# Mutating an antibody Fv against a bacterial YCII-related protein

The antibody covered a patch of helix, strand and loop on a bacterial YCII-related domain-containing protein. This surface mixed charged side chains with methionine, leucine and proline. The structures and binding effects described here, however plausible, were computed rather than measured.

Target sequence: MKKYLVLYRSEAALSGMTVSEMFARSTPEQMEAGMGAWRAWHEKCGGAVVDLGAPLDKSTAVAAGSEAPSKTSITGYTLLQAGSLEEAVSLMKDHPHFRAPGASVQILECIAMPGM

Starting antibody: VH: QVQLTESGPGLVAPSQSLSITCTVSGFSLTDYAIHWVRQPPGKGLEWLVVIIFDDLKAYNSALKSRLSISKDNSKSQVFLKMNSLQTDDTAMYYCARDIDLDYWGQGTTLTVSS VL: DIELTQSPATLSVTPGDSVSLSCRASQSVSFFLHWYQQKSHESPRLLIKYDTTRESGIPSRFSGSGSGTDFTLSINSVETEDFGMYFCQQVWYGSSTFGGGTKLEIK

In silico complex, binder last:
Amino acid sequence: MKKYLVLYRSEAALSGMTVSEMFARSTPEQMEAGMGAWRAWHEKCGGAVVDLGAPLDKSTAVAAGSEAPSKTSITGYTLLQAGSLEEAVSLMKDHPHFRAPGASVQILECIAMPGM
Amino acid sequence: QVQLTESGPGLVAPSQSLSITCTVSGFSLTDYAIHWVRQPPGKGLEWLVVIIFDDLKAYNSALKSRLSISKDNSKSQVFLKMNSLQTDDTAMYYCARDIDLDYWGQGTTLTVSS
Amino acid sequence: DIELTQSPATLSVTPGDSVSLSCRASQSVSFFLHWYQQKSHESPRLLIKYDTTRESGIPSRFSGSGSGTDFTLSINSVETEDFGMYFCQQVWYGSSTFGGGTKLEIK
């Protein structure tokens, strides 16, 4: 079993619609429908979800000698375990995140540090 | 100055393919999505496709089998291709920036006729 | 696909009148709705994004309101430069779609 970092991405985040703003403008009914869809997906995945993760908001880019607020399409993360990248991709099929236009995910294989 | 400019063939025969280029300036294609929208003469707007900054794509479901989109970040260009053209594909074709379509090109007319 | 129905198809008004343009969605689009103006022989221009947020440079006489399935673009005291087509667009679910448009014309 390997671990896979899933980064949720949204075109709306790049245009300034933060996750915090989206939550603030959502009705209780909209929030429950979204959370219900995520719970159903989580139950379907079972033990393959190592960490359901969190929504992500503000970002800052840091380099040697500088830092600034940055644009990012990343709005959340989840940590999965699966036997292969193909299996991890399969677990994301029909994920509620994809219901929005411009929604995507990036899936990265976590590798062991040498000697660990 | 944010600017988008479409260029295309103008007149194409039925069953042929369309290729249109959107050239952008004033921003980087690594930071912004580009959408394609068309407008038949005297009619409304139809969204076609988006290419986002990481080369992922989403298509109008009714047209998906005929559309392809690609880009060259170093040339600041986005390329739209549509296959199997018919006369009802005659329209003004626009490229526009981001999900809110905050900047539009001037459009390029495609006429599909014998 | 989510269908957007704009009404009325045409509004004939005198400059100085106030008007409301309707956009109805076949299912909820939350607040993910944009409004555009298109003058004759011009490209569309973004007016209102995300239901209520006026784009920079858009006059305050334009405002958006509504929720879920029923949205309204209001123009207080129409000016001669406001005549043209108005389109709504949803960016909430599936393929993005536009309404059929409302033509605002001089009476």
């Amino acid at each position: 079993m390997k671990k896979y970092l899933v980064l949720y991405r949204s075109e709306a985040a790049l245009s300034g619609m933060t996750v915090s703003e989206m939550f603030a403008r959502s009705t209780p009914e909209q929030m429950e429908a979204g959370m219900g869809a995520w719970r159903a997906w989580h139950e379907k995945c079972g033990g393959a979800v190592v960490d359901l993760g969190a929504p992500l908001d503000k970002s800052t880019a840091v380099a040697a000698g500088s830092e600034a607020p940055s644009k990012t399409s990343i709005t959340g993360y989840t940590l999965l375990q699966a036997g292969s990248l193909e299996e991890a991709v399969s677990l994301m099929k029909d994920h509620p995140h994809f219901r929005a236009p411009g929604a995507s995910v990036q899936i990265l294989e976590c590798i062991a540090m040498p000697g660990m | 100055q944010v600017q988008l400019t479409e260029s295309g063939p103008g007149l194409v025969a039925p069953s042929q393919s369309l290729s249109i280029t959107c050239t952008v300036s004033g921003f980087s294609l690594t930071d912004y999505a580009i959408h394609w929208v068309r407008q038949p003469p005297g009619k409304g707007l139809e969204w076609l496709v988006v290419i986002i900054f990481d080369d992922l794509k989403a298509y109008n479901s009714a047209l998906k089998s005929r559309l392809s989109i690609s880009k060259d970040n170093s040339k600041s260009q986005v390329f739209l291709k549509m296959n199997s053209l018919q006369t009802d594909d005659t329209a003004m074709y626009y490229c526009a920036r981001d999900i809110d379509l905050d900047y539009w090109g001037q459009g390029t007319t495609l006429t599909v006729s014998s | 696909d989510i269908e957007l129905t704009q009404s009325p198809a045409t509004l004939s008004v005198t400059p100085g009148d106030s008007v409301s343009l309707s956009c109805r969605a076949s299912q909820s689009v939350s607040f993910f709705l944009h409004w555009y103006q298109q003058k004759s022989h011009e490209s569309p221009r973004l007016l209102i994004k995300y239901d209520t947020t006026r784009e920079s440079g858009i006059p305050s006489r334009f405002s958006g309101s509504g929720s879920g399935t029923d949205f309204t673009l209001s123009i207080n005291s129409v000016e001669t430069e406001d005549f043209g087509m108005y389109f709504c667009q949803q960016v909430w679910y599936g393929s993005s779609t536009f309404g059929g448009g409302t033509k605002l014309e001089i009476k």

Numbering runs sequentially along each chain, not by an antibody scheme. Initially, the heavy chain lay against target R9, E11 and their neighbors, while the light chain covered target S15, M17, M22, R25 and R99. Each variant was built from, and compared with, the running best.

## Heavy-chain Y32Q and light-chain F32Y

This variant was predicted to bind more tightly than the start and became the running best. In CDR-H1, glutamine gave up tyrosine's hydrogen bond to target K71 and only grazed L14. In CDR-L1, the ring moved from target M22 to P101. Aromatic rings pack well against proline, which may explain the gain, though neither mutation was tested alone.

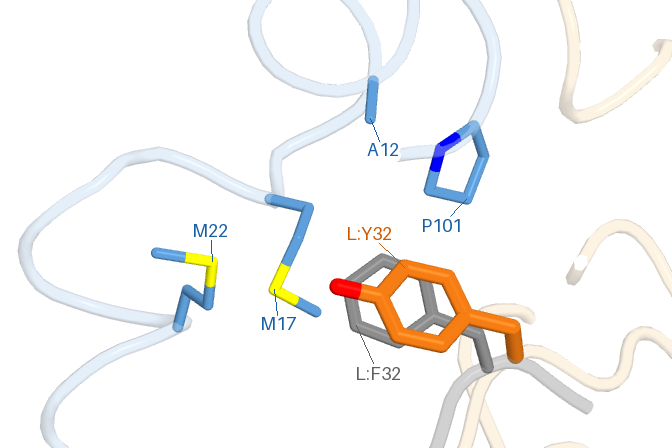
Light-chain F32Y near target M17, M22 and P101, with the old side chain gray, the new one orange and target residues blue. Dashes in these pictures mark polar contacts in a single prediction; the description keeps to bonds found in a majority of the models.

## Light-chain S30L and G94E

Predicted binding tightened again, and both mutations were kept. Leucine in CDR-L1 merely brushed target Q30, to which serine had hydrogen-bonded. Position 94 in CDR-L3 had no stable contact in either the running best or the variant. The contacts did not explain the improvement.

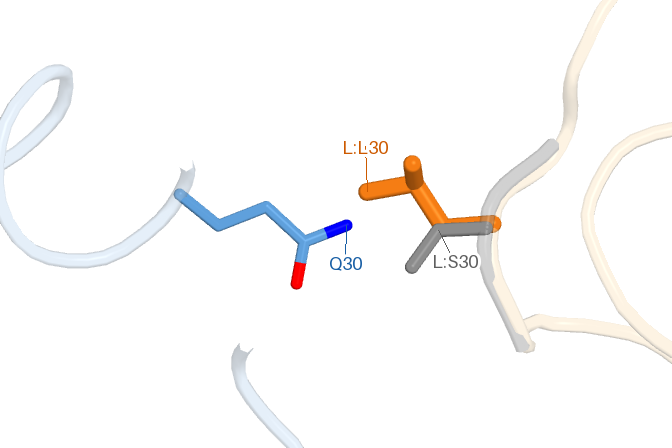
Light-chain S30L beside target Q30.

## Heavy-chain I99S and light-chain F31I

The pair was predicted to bind far more weakly and was discarded. No reliable pose emerged. The CDR-H3 isoleucine had packed against target E11 and P101, and the CDR-L1 phenylalanine against M17 and R25. Shrinking both probably removed too much nonpolar surface.

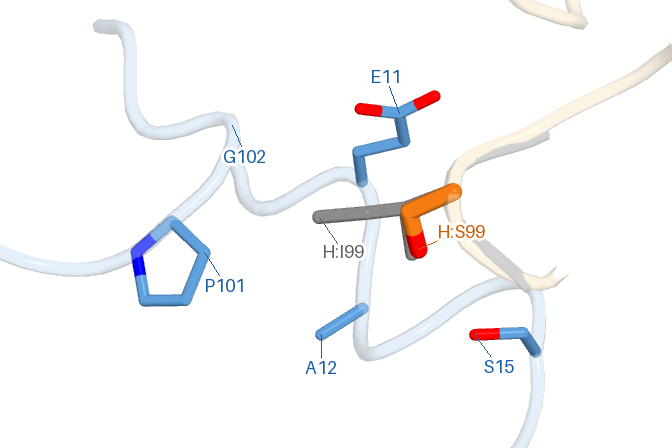
Heavy-chain I99S with target E11, A12 and P101.

## Heavy-chain I99V and light-chain T53A

Far weaker binding was predicted here too. Valine preserved the backbone hydrogen bond and packing with target E11 but, one carbon shorter, no longer reached P101. Alanine in CDR-L2 gave up only a faint touch on target R25, making the shortened heavy-chain residue the likelier cause.

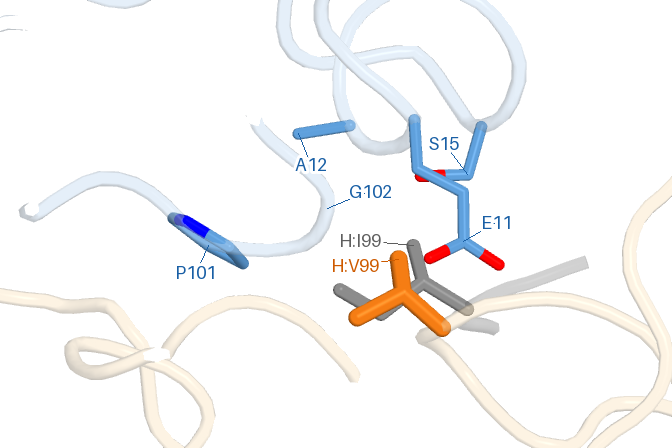
Heavy-chain I99V with target E11, A12 and P101.

## Heavy-chain F53I and light-chain Y32L

With these mutations, the antibody was predicted to bind much more weakly. The CDR-H2 phenylalanine had spread across target R9, E11, L14 and S73, whereas isoleucine just grazed R9 and S73. Light-chain L32 settled on target M22 instead of P101, and other packing on P101 and S15 disappeared. Branched side chains seemed poor substitutes for flat rings at one or both sites.

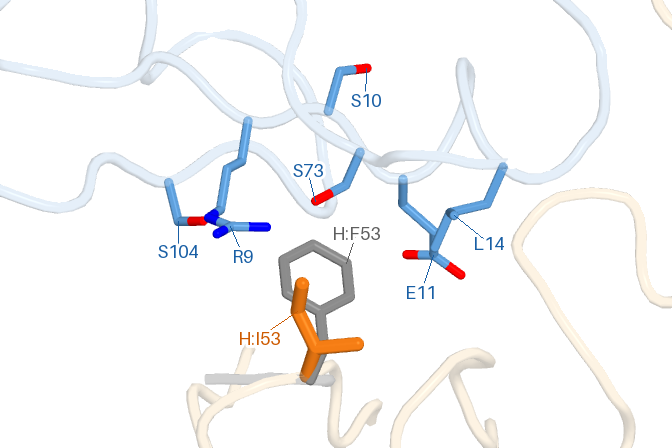
Heavy-chain F53I with target R9, E11, L14 and S73.

## Heavy-chain D98N and I99L

This CDR-H3 variant was predicted to bind more tightly and became the running best. Asparagine made only faint contact with target E11 and L14, where aspartate had packed on L14, but it removed a negative charge near E11, plausibly easing repulsion. Leucine kept the backbone hydrogen bond and packing with E11 and reached target A12 in place of P101. Light-chain T53 also gained a hydrogen bond to target R25.

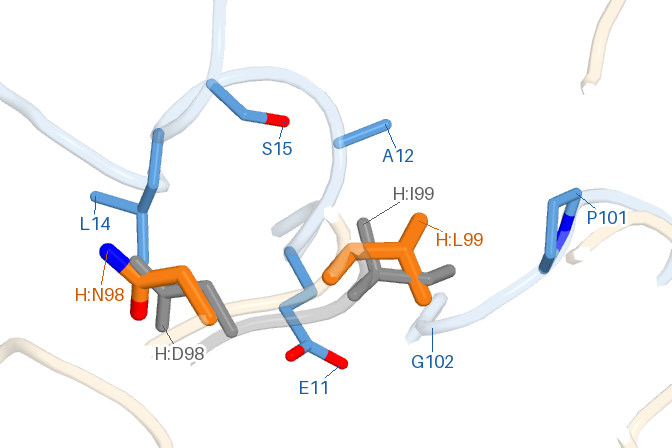
Heavy-chain D98N and I99L near target E11, A12, L14 and P101.

## Heavy-chain H35N and D54Y

Weaker binding was predicted, so neither mutation was kept. The shorter asparagine lost histidine's hydrogen bond to target E11. Tyrosine hydrogen-bonded to target Q106 but sacrificed aspartate's salt bridge with R9, and neighboring heavy-chain F53 lost much of its packing. The new bond apparently could not make up for these losses.

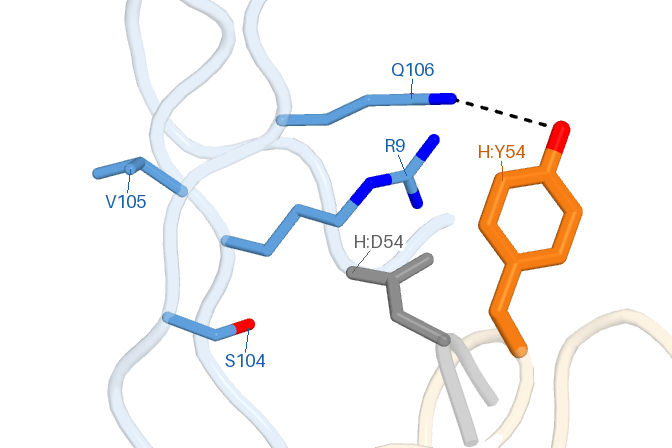
Heavy-chain D54Y with target R9 and Q106.

## Heavy-chain Q32Y and A58R, light-chain W92F

Together these were predicted to bind more tightly, giving a new running best. The restored heavy-chain tyrosine packed on target L14, and light-chain F92 covered target P101 as tryptophan had. Arginine in CDR-H2 formed a salt bridge with target E11, where alanine had made no stable contact. Heavy-chain I52 now packed on E11, and heavy-chain N98 hydrogen-bonded to its backbone. Fuller enclosure of this glutamate was a likely benefit, although no mutation could be credited alone.

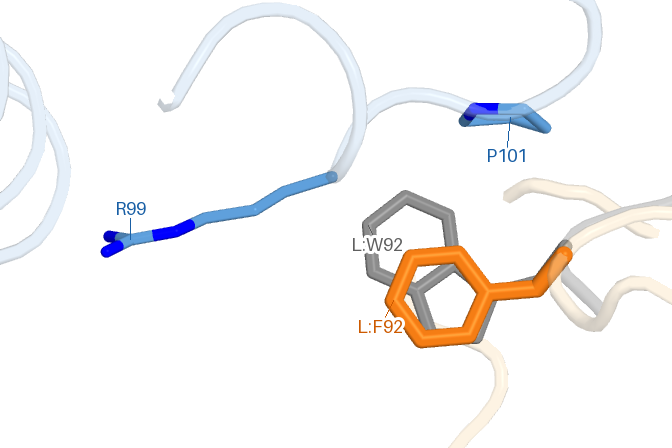
Light-chain W92F with target R99 and P101.

## Heavy-chain N98G, light-chain L30E and Y50N

The variant was predicted to bind far more weakly. Glycine lost asparagine's bond to the target E11 backbone. The CDR-L2 tyrosine had packed on target A12, S15 and M17 and hydrogen-bonded to S15 and R25, but its replacement held none of these. The pose shifted, and heavy-chain H35 let go of E11. New contacts, including a salt bridge from light-chain E30 to target R99, did not compensate.

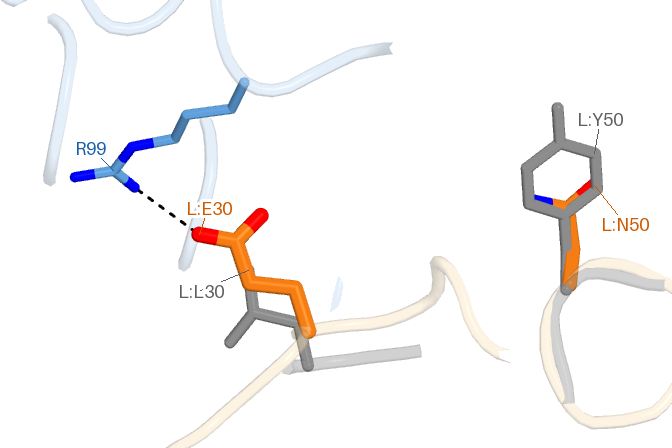
Light-chain Y50N and L30E with target R99, the old antibody overlaid on the new pose.

## Heavy-chain T30R and L99N

These mutations weakened predicted binding. Arginine in CDR-H1, like threonine, only skimmed target R9. Asparagine retained the contacts with target E11 but lost leucine's packing on A12 and P101, while light-chain F92 also left P101. A polar amide seemed ill suited to this nonpolar spot.

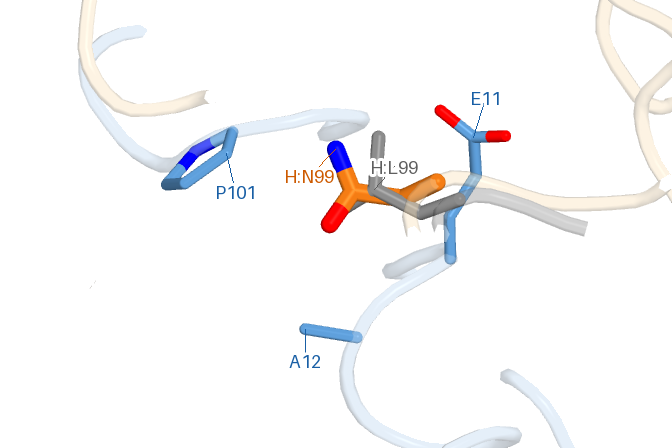
Heavy-chain L99N with target E11, A12 and P101.

## Heavy-chain N98G and light-chain F31M

This combination was also predicted to bind more weakly. Methionine packed on target M17 and R25 as phenylalanine had, although light-chain T53 lost its bond to R25. Glycine again gave up the hydrogen bond to the target E11 backbone, and heavy-chain I52 came away from E11. A looser hold on the glutamate may have been responsible.

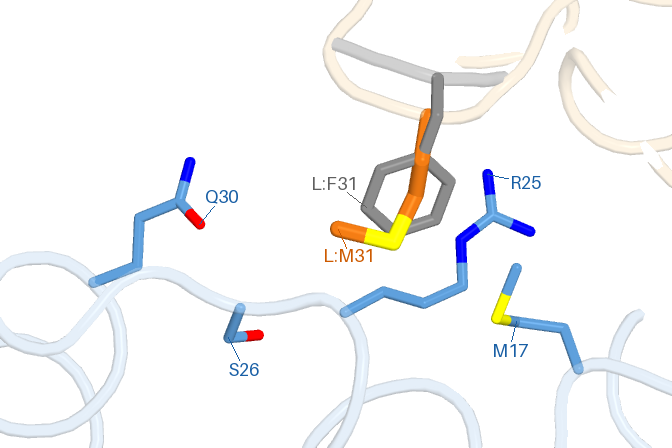
Light-chain F31M with target M17 and R25.

## Heavy-chain F53Y and light-chain F31D

The prediction was for weaker binding. Tyrosine kept most of the ring's packing and hydrogen-bonded to the target E11 backbone, but heavy-chain N98 lost its own bond there and heavy-chain I52 lost its packing. Aspartate traded packing on target M17 and R25 for a salt bridge with R25. Exposed salt bridges compete with water and may not repay lost nonpolar contact.

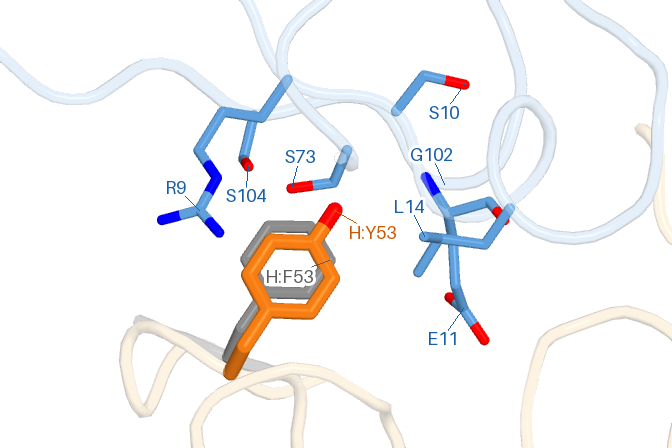
Heavy-chain F53Y with target R9, S10, E11 and S73.

## Heavy-chain R58F and L99T

This variant was predicted to bind much more weakly. Phenylalanine abolished the salt bridge with target E11 and only brushed G102 and A103. Threonine, like valine and asparagine before it, held E11 without reaching target A12 or P101. Light-chain Y50 and F92 also lost packing on A12 and P101, respectively. Both charge pairing and fit probably suffered.

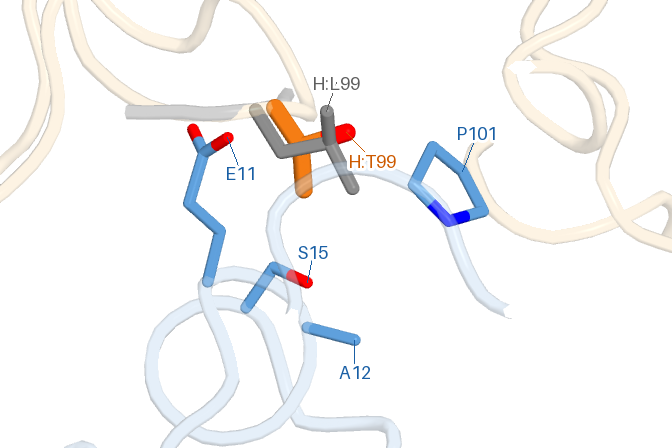
Heavy-chain L99T with target E11, A12 and P101.

## Light-chain L30D and Y50K

Predicted binding fell sharply. Aspartate, like leucine, hardly met target Q30. Lysine gained a salt bridge with target E21 and a hydrogen bond to the G16 backbone, and kept contact with M17 and R25. However, it abandoned target A12 and S15, and heavy-chain L99 slipped off P101. A flexible chain apparently could not fill the space as the ring had.

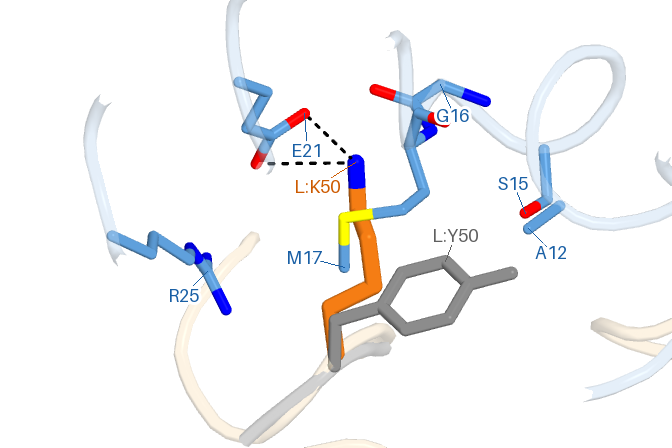
Light-chain Y50K with target A12, S15, G16, M17 and E21.

## Heavy-chain A33L, light-chain Y32G and T53H

The trio was predicted to bind far more weakly, and no dependable pose was found. Leucine may have crowded target E11, against which alanine had packed. Glycine removed the ring that lay on target P101, and histidine replaced a hydrogen-bond partner of target R25. Their separate effects remained unknown.

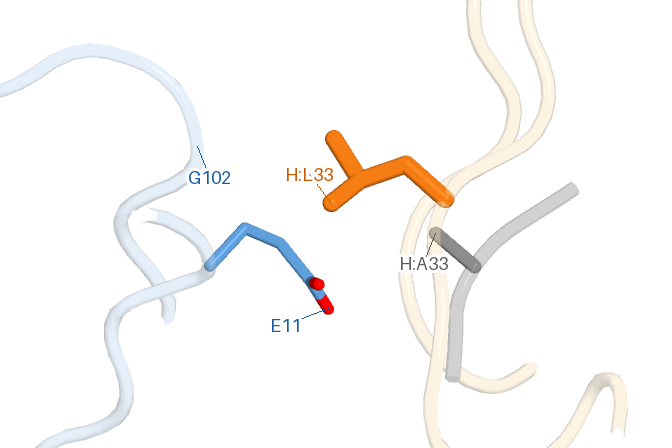
Heavy-chain A33L near target E11 and G102.

## The best design

The best design was the variant that introduced heavy-chain Q32Y and A58R with light-chain W92F. Relative to the start, it carried heavy-chain A58R, D98N and I99L and light-chain S30L, F32Y, W92F and G94E. It was predicted to bind far more tightly, with a confidently modelled interface.

Final antibody: VH: QVQLTESGPGLVAPSQSLSITCTVSGFSLTDYAIHWVRQPPGKGLEWLVVIIFDDLKRYNSALKSRLSISKDNSKSQVFLKMNSLQTDDTAMYYCARNLDLDYWGQGTTLTVSS VL: DIELTQSPATLSVTPGDSVSLSCRASQSVLFYLHWYQQKSHESPRLLIKYDTTRESGIPSRFSGSGSGTDFTLSINSVETEDFGMYFCQQVFYESSTFGGGTKLEIK

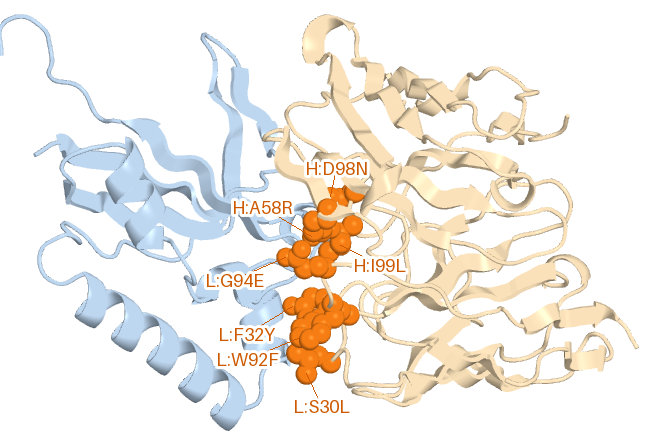
The final complex, with the target pale blue, the antibody pale orange and side chains differing from the start as orange spheres.

## What the target wants from a binder

Because mutations came in groups, these preferences are inferences. The predictions favored enclosing target E11 with complementary heavy-chain residues: a small A33, hydrogen-bonding H35, positive R58 and neutral, polar N98. Heavy-chain position 99 suited leucine or isoleucine, large and nonpolar enough to reach target A12 or P101. Target R9 was well matched by an aromatic ring at heavy-chain 53 and an acid at 54.

On the light chain, the predictions favored aromatic side chains: Y32 and F92 on target P101, F31 across M17 and R25, and Y50 over A12, S15 and M17. They argued against shortening heavy-chain 99 or making it polar, removing the partners of target E11, and exchanging broad ring packing for a peripheral salt bridge.